The target is the capsular polysaccharide biosynthesis glycosyl transferase from Clostridioides difficile.

Target sequence: MKTVCYLADGSNPHTLKWCSFFKNKGYDIHVISLNGGHMEGIKIYNFGSNVEELKNENISKKTGYLGSIKQIKKLVNEIKPDILHAQYASSYGFIGSLLGYHPYIISVWGTDIYDFPNNGFIQKQIIKHNFRKADYIFSNSRDMAKEANKYTAKHVDVTFFGVDMDRFKPMEVEKEDAFVIGIIKSLEKNME

Starting minibinder: SDDELQIVVLADDDGEVNIYQGDDDDEDEPKATAPFPEGIDKFLVIINKESDDIYTVSIVFMDENGNQTIVTKKNVPRDDVVDFIKDEFGKQ

The two are predicted to dock like this:
């Protein structure tokens, strides 16, 4: 049985349509969400507050972001998905970039590539970093793929419906990626 | 605004920590680099502006067990922030 772990907004109707589609094809679907959500027969794990923790002026509460990343990494390693797939190149793409789990896929959606990188220097560097960490990058339109290629030399595949699960195999990756990011005030405004 | 200090600190694929500053002429080149500290799994750099050209810089280091250590320096002039971050990573 193929297992997919999504990093995606579990309350978004488009996310739920995808999850339902692949579940009905017999895939084991897990969703790690920063925005909650519920769908019968789908395991949705809520890790909300990452952005609110970063905005908090109390440094001890900002460190909760690192704790959340550690918990997400532990959860993904317990699920052992065949694919880790982030929906949105910005927030969810960044979380996935910190986990060191492969194969790692990012799908761009719209505002994550048309707007977010233009919000400032920090946001642009984050998108470049996220794409550098992804094994595959997907878009559902040629225009978004062209926009994404402003931030990466990697090929951006155009697909109109999800990823072909039979194309990917579990990777034997023995590297532990050392991760983390510097975060400053202006990033907090645009991480959503 | 344009006077706000913008810094991103990222580990690259080669195990180096790259420090980027937004008002640099070449934004794609790091302003400084540092080695990734031994025994550290993740880090977080927090920069708060206290007044014109004065910042508080905090660095949180998390080891592989999840234990966190916080290093904070107050009254850091704008022009010294990158060097403090670089030096602190080099001490670890």
């Amino acid at each position: 049985m193929k297992t997919v772990c999504y990093l995606a907004d579990g309350s978004n109707p488009h996310t739920l349509k995808w999850c339902s589609f692949f579940k009905n094809k017999g895939y084991d679907i897990h969703v790690i969400s920063l925005n909650g959500g519920h769908m019968e027969g789908i395991k949705i794990y809520n890790f909300g507050s990452n952005v609110e923790e970063l905005k908090n002026e109390n440094i001890s509460k900002k460190t909760g972001y690192l704790g959340s990343i550690k918990q997400i990494k532990k959860l993904v390693n317990e699920i052992k998905p065949d694919i880790l797939h982030a929906q949105y190149a910005s927030s969810y793409g960044f979380i996935g970039s910190l986990l060191g789990y492969h194969p790692y896929i990012i799908s761009v959606w719209g505002t994550d590539i048309y707007d977010f990188p233009n919000n400032g220097f920090i946001q642009k560097q984050i998108i470049k970093h996220n794409f550098r960490k992804a094994d595959y990058i997907f878009s559902n339109s040629r225009d978004m793929a062209k926009e994404a290629n402003k931030y990466t030399a990697k090929h951006v595949d155009v697909t109109f419906f999800g990823v072909d699960m039979d194309r990917f195999k579990p990777m034997e990756v023995e590297k532990e990626d050392a991760f983390v990011i510097g975060i400053i005030k202006s990033l907090e405004k645009n991480m959503e | 605004s344009d006077d706000e200090l913008q810094i991103v600190v990222l580990a690259d694929d080669d195990g180096e920590v790259n420090i980027y500053q937004g008002d640099d002429d070449d934004e794609d080149e790091p302003k400084a680099t540092a080695p990734f500290p031994e025994g550290i799994d993740k880090f977080l750099v927090i920069i708060n502006k206290e007044s014109d050209d004065i910042y508080t810089v905090s660095i949180v280091f998390m080891d592989e067990n999840g234990n966190q250590t916080i290093v904070t320096k107050k009254n850091v002039p704008r022009d010294d922030v990158v060097d403090f971050i670089k030096d602190e990573f080099g001490k670890q």

All the structures and binding effects below are computed predictions, not measurements.

## Step 1: I7P, E27D, F36Y

Binder Ile7, in strand 1, only grazes the target. In the binder's loops, Phe36 rests on target Ala178, while Glu27 contacts target Phe121, salt-bridges Lys124 and hydrogen-bonds to Gln125 through backbone. The variant is a far poorer predicted binder, with no reliable pose. Proline may disrupt the strand, or the shorter aspartate may miss the lysine.

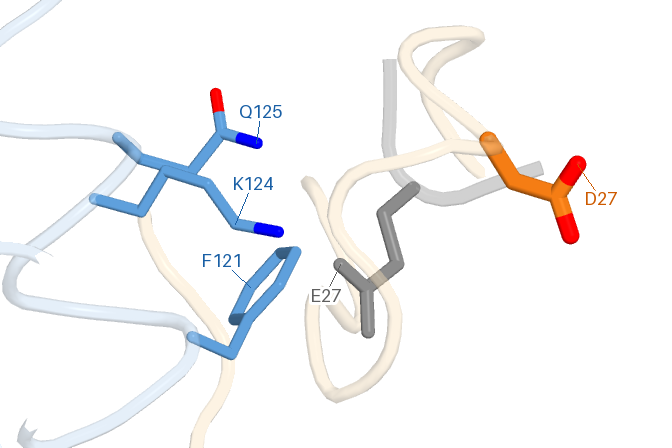
E27D near target Phe121, Lys124 and Gln125, overlaid on the earlier pose, with the old side chain gray, the new one orange and target residues blue. Dashes in these pictures mark polar contacts in a single prediction; only those that persist from model to model count as bonds in the text.

## Step 2: L5M, D28S

Of these binder loop residues, Leu5 has no lasting target contact and Asp28 pairs with target Lys128. The result is a poorer predicted binder whose placement is uncertain. Serine cannot form that salt bridge, a plausible but unisolated cause.

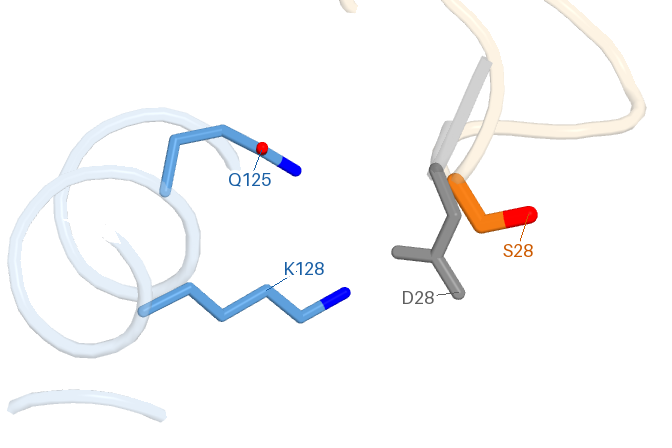
D28S beside target Gln125 and Lys128.

## Step 3: V8T, M62Q, Q68E

All three sit in binder strands: Val8 against target Phe121, Ile122 and Gln125, Met62 against Leu66 and Lys70, and Gln68 against Thr63. Together they give a far poorer predicted binder that finds no settled pose. Each mutation adds polarity or charge, which probably makes burial more costly.

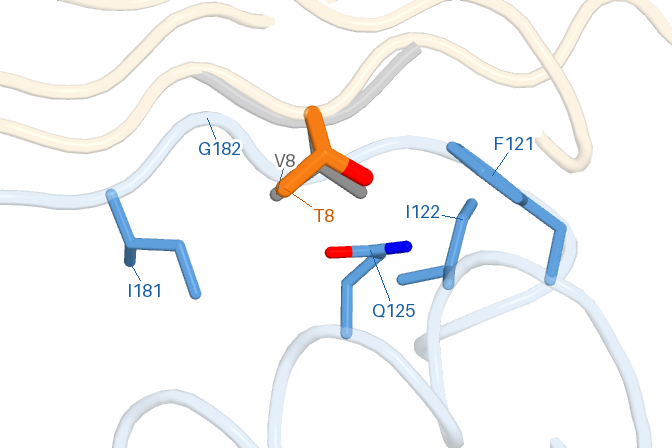
V8T near target Phe121, Ile122 and Gln125, overlaid on the earlier pose.

## Step 4: V9I, E27L, K42E

Binder Val9 shares a backbone hydrogen bond with target Gly182, and Glu27 pairs with target Lys124. Binder Lys42, in strand 4, lies on target Ile69 and Val180, near the like-charged Lys73. This is a much poorer predicted binder, without a dependable pose. Glu42 would remove the repulsion, but it keeps a charge on a hydrophobic patch, and Leu27 forfeits a salt bridge. Either could matter.

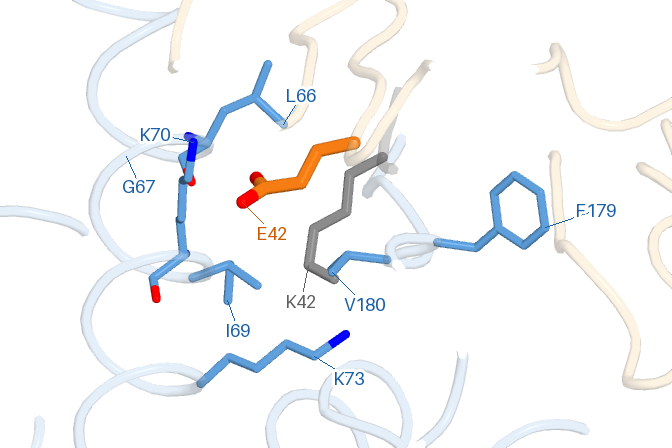
K42E near target Leu66, Ile69, Lys70 and Lys73.

## Step 5: L5E, N48D

Binder Leu5 makes no consistent contact, and Asn48, in strand 4, leans on target Lys185. The pair makes a far poorer predicted binder that cannot be placed with confidence. The contacts don't explain this, since aspartate might be expected to suit a lysine.

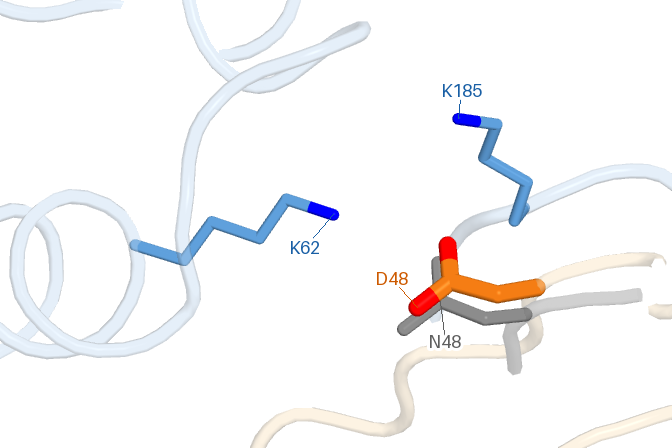
N48D with target Lys62 and Lys185.

## Step 6: L5I, I47M, S58I

Binder Leu5 has no firm partner, Ile47 in strand 4 touches target Ile184, and Ser58 in strand 5 brushes target Ile59. Predicted binding is about the same, so the starting design stays. Ile58 now packs against target Ile59, while Ile5 and Met47 merely skim target Ile183, and binder Met62 loses target Lys70. Gains and losses may cancel.

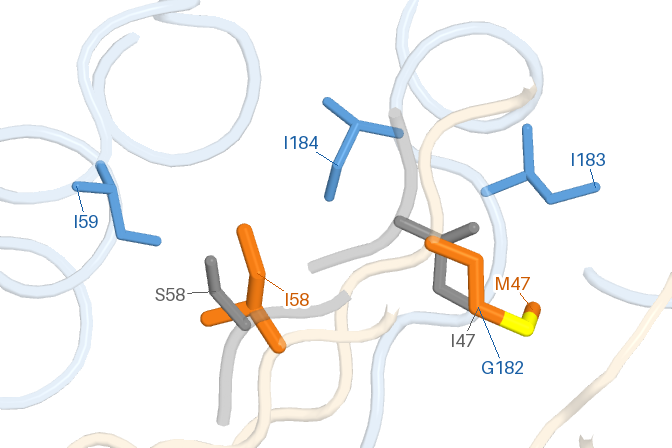
I47M and S58I near target Ile59, Ile183 and Ile184.

## Step 7: Q21I, L44F, Q68K

In the binder's strands, Gln21 grazes target Phe121, Leu44 nestles against Leu66 and Ile183, and Gln68 meets Thr63. Out comes a far poorer predicted binder with no convincing pose. Phenylalanine may be too bulky at 44, and Lys68 brings positive charge toward a lysine-rich helix.

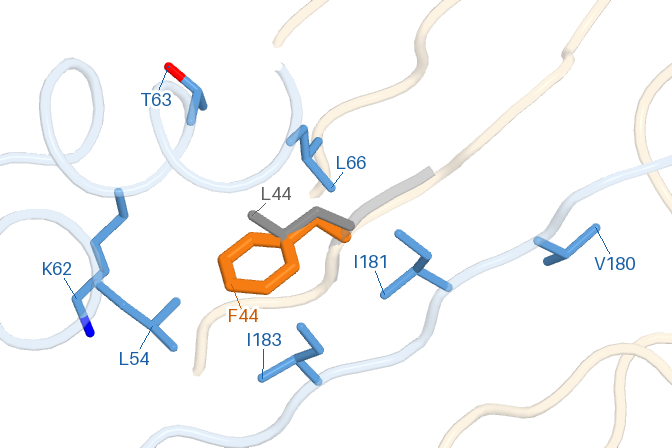
L44F among target Lys62, Thr63, Leu66 and Ile183.

## Step 8: D13E, L44F, S58K

Binder Asp13, in a loop, salt-bridges target Lys133. Leu44 contacts target Leu66 and Ile183, and Ser58 lightly touches target Ile59. The variant is a much poorer predicted binder, and its pose is unresolved. Phe44 is shared with the previous step, which makes it a suspect, although it is never tested alone.

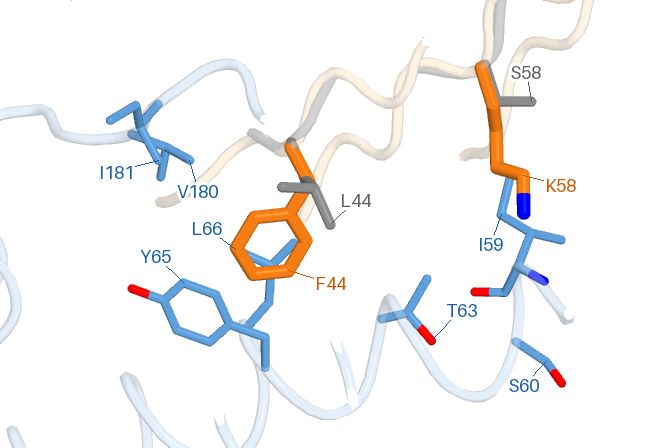
L44F and S58K near target Ile59, Thr63 and Leu66, overlaid on the earlier pose.

## Step 9: Y20D

Binder Tyr20, in strand 2, lies against target Phe121. This one mutation yields a far poorer predicted binder with no trustworthy pose. A small, charged side chain probably cannot replace the ring's broad packing surface, and aspartate is also a weak strand former.

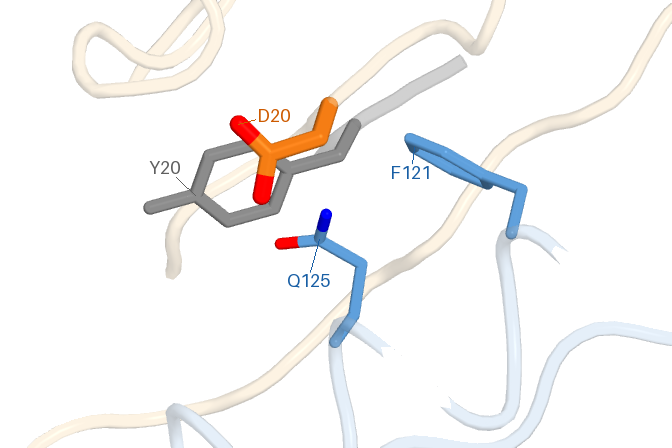
Y20D beside target Phe121 and Gln125.

## Step 10: I46E

Binder Ile46, in strand 4, contacts Ile59 and Lys62 on a target helix. The variant is a better predicted binder and becomes the best design so far. Glu46 keeps both contacts and adds a salt bridge to Lys62, while binder Val60 gains target Ile59. Glutamate likely suits this spot because its methylenes still pack while its tip reaches the lysine's charge.

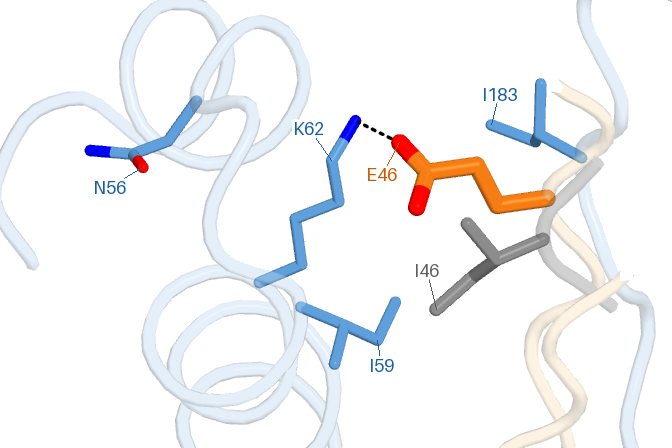
I46E with target Asn56, Ile59, Lys62 and Ile183.

## Step 11: Y20V, V60H

Binder Tyr20 covers target Phe121, and Val60, in strand 5, sits on target Ile59, Thr63 and Leu66. Against the I46E design, this is a far poorer predicted binder, lacking a clear pose. Valine may be too small at 20, and histidine too large or polar at 60.

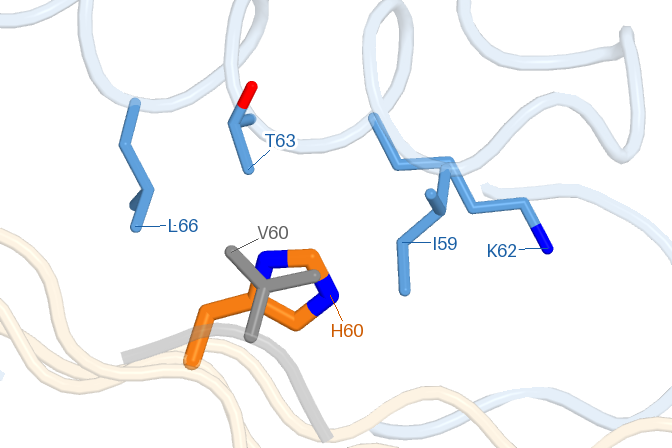
V60H facing target Ile59, Lys62, Thr63 and Leu66.

## Step 12: E4K, L10Q

Binder Glu4, in a loop, hardly reaches target Ser186, whereas Leu10, in strand 1, rests on target His129 and Ile181. The combination is a much poorer predicted binder with an uncertain pose. Losing hydrophobic packing at 10 seems the likelier cause, though the charge reversal could contribute.

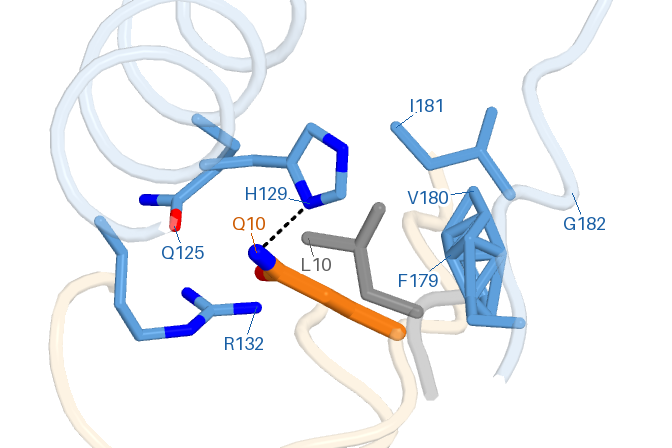
L10Q near target Gln125, His129 and Ile181.

## Step 13: I7V

Binder Ile7 just brushes target Ile122 and Ile184. The variant is a comparable predicted binder and is not kept. Val7 still grazes Ile122, and binder Asp13 comes near the like-charged target Asp177. The missing methyl group apparently contributes little.

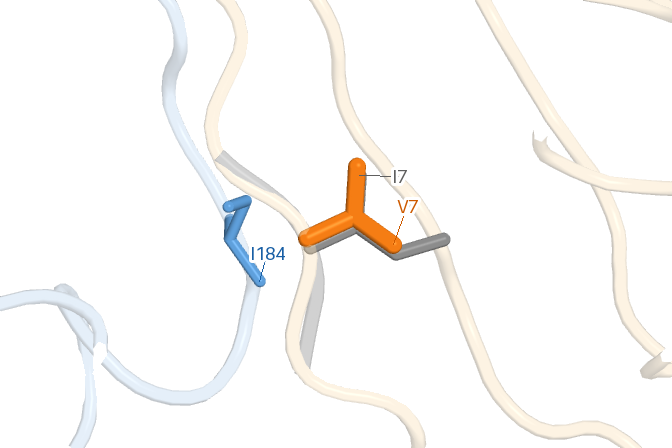
I7V beside target Ile184.

## Step 14: V8A

Binder Val8, in strand 1, touches target Phe121, Ile122 and Gln125. Predicted binding is essentially unchanged, and the I46E design remains the best so far. Ala8 retains only Gln125, which binder Leu10 now also contacts. That may compensate, or valine's extra packing may simply matter little.

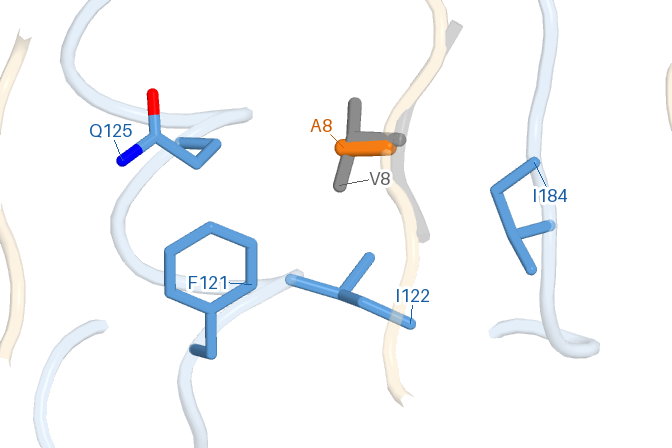
V8A with target Phe121, Ile122, Gln125 and Ile184.

## Step 15: L44R

Binder Leu44 lies against target Lys62, Leu66 and Ile183. Arginine here makes a far poorer predicted binder, with no credible pose. It likely forces a long, positive side chain onto a hydrophobic patch right beside a lysine.

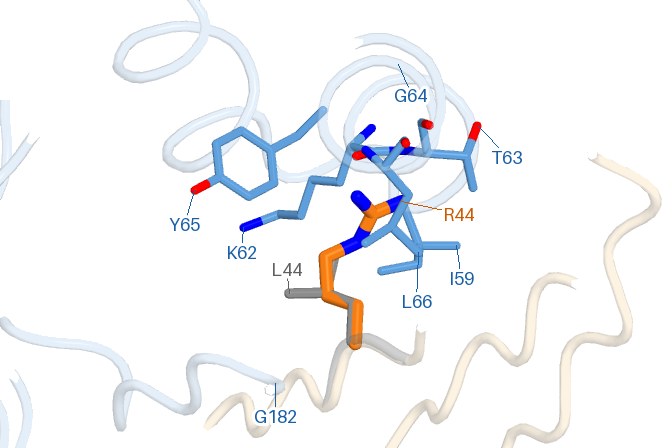
L44R near target Ile59, Lys62, Thr63 and Leu66, overlaid on the earlier pose.

## Step 16: L10F, Q21S, K42L

Binder Leu10 contacts target His129 and Ile181, Gln21 skims Phe121, and Lys42 lies on Ile69 and Val180, close to Lys73. The variant is a far better predicted binder, and all three mutations join I46E in the best design so far.

Phe10 now spans target Gln125, Ile126 and His129, Leu42 packs against Leu66, Ile69 and Lys70, and Ser21 still just grazes Phe121. Binder Ala11 gains a backbone hydrogen bond to target Lys133, and Leu44 reaches target Ile59. Meanwhile binder Val8 and Tyr20 lose target Phe121, and binder Ile70 loses target Thr63. Fuller hydrophobic packing on both helices and relief of the lysine repulsion are plausible reasons, but no single mutation can be credited.

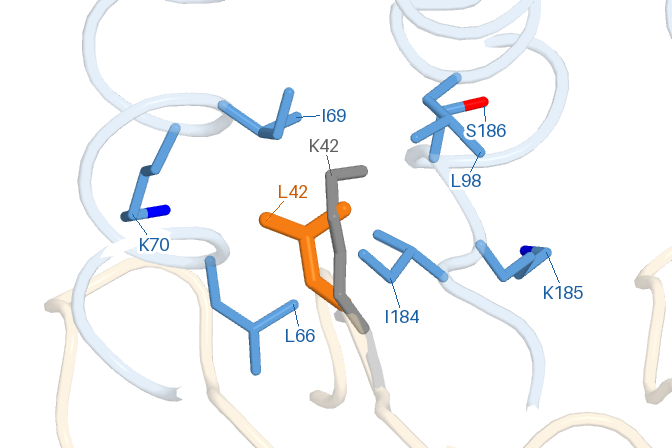
K42L near target Leu66, Ile69, Lys70 and Leu98.

## Step 17: G22A, F43H

Binder Gly22, in a loop, lightly touches target Phe121, and Phe43, in strand 4, now only brushes target Leu66. This pair gives a better predicted binder and is carried forward. Ala22 packs against Phe121, while His43 remains marginal. Binder Leu42 loses target Leu66, and Leu44 loses target Ile59. Alanine's methyl group may help by meeting the ring, though its effect is not isolated.

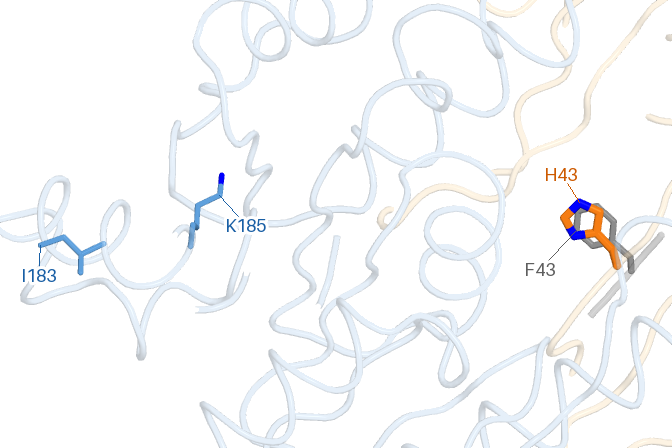
F43H with target Ile183 and Lys185.

## Step 18: D12H, V60W

Binder Asp12, in strand 1, grazes target Lys133, and Val60 sits on target Ile59, Thr63 and Leu66. The result is a poorer predicted binder and is dropped. His12 packs against and hydrogen-bonds to target Arg132, while Trp60 keeps Ile59 and Leu66 but trades Thr63 for Lys62. These contacts don't explain the decline. Tryptophan may crowd the helix, or losing an acid near target Lys133 may hurt.

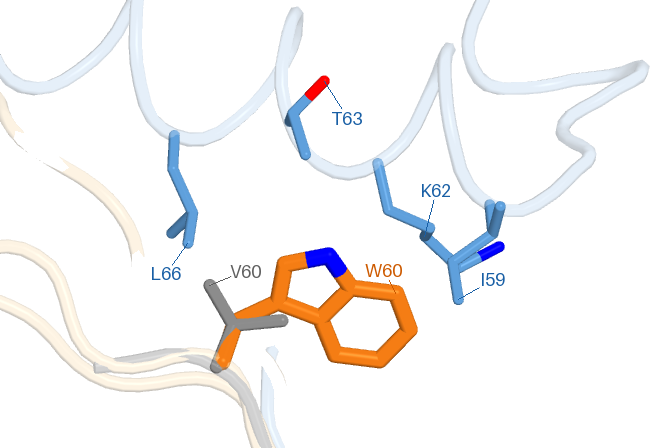
V60W facing target Ile59, Lys62, Thr63 and Leu66, with the old binder overlaid on the new pose.

## What the predictions favor

The best design overall comes from step 17 and carries L10F, Q21S, G22A, K42L, F43H and I46E. It is a far better predicted binder than the starting design, with a confidently modelled interface.

Final design: SDDELQIVVFADDDGEVNIYSADDDDEDEPKATAPFPEGIDLHLVEINKESDDIYTVSIVFMDENGNQTIVTKKNVPRDDVVDFIKDEFGKQ

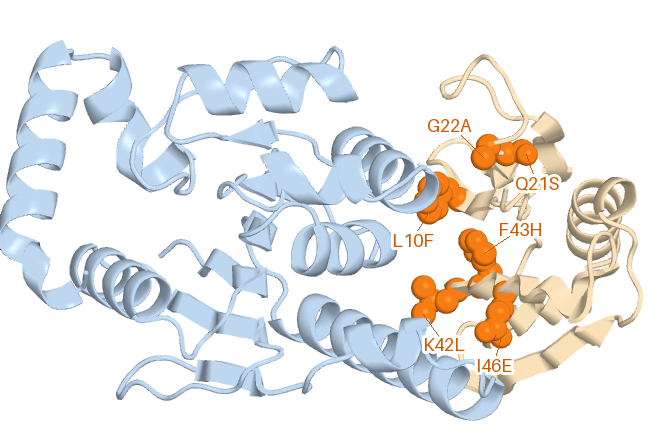
The final complex, with the target pale blue, the binder pale orange and side chains that differ from the start as orange spheres.

The predictions favor a binder that covers two target helices with hydrophobic side chains and meets their lysines with acids. On the helix running from target Ile59 to Lys73, that means moderately sized nonpolar residues: binder Leu42, Leu44, Val60 and Met62. Binder Glu46 pairs with target Lys62, the only gain traced to a single mutation, and binder Asp41 pairs with target Lys70 and Lys73.

On the helix from target Phe121 to Lys133, the favored design uses aromatic rings at binder positions 10 and 20 and a small alanine at 22. Binder Glu27, Asp28 and Asp13 supply salt bridges to target Lys124, Lys128 and Lys133. Positions 7 and 8 each tolerate a smaller nonpolar side chain.

The clearest things to avoid are arginine at binder position 44 and aspartate at 20, each very costly in the predictions on its own. Rings at 44 or 60, glutamine at 10 and loss of the acids at 27 or 28 also look unfavorable, though that evidence comes only from combined mutations.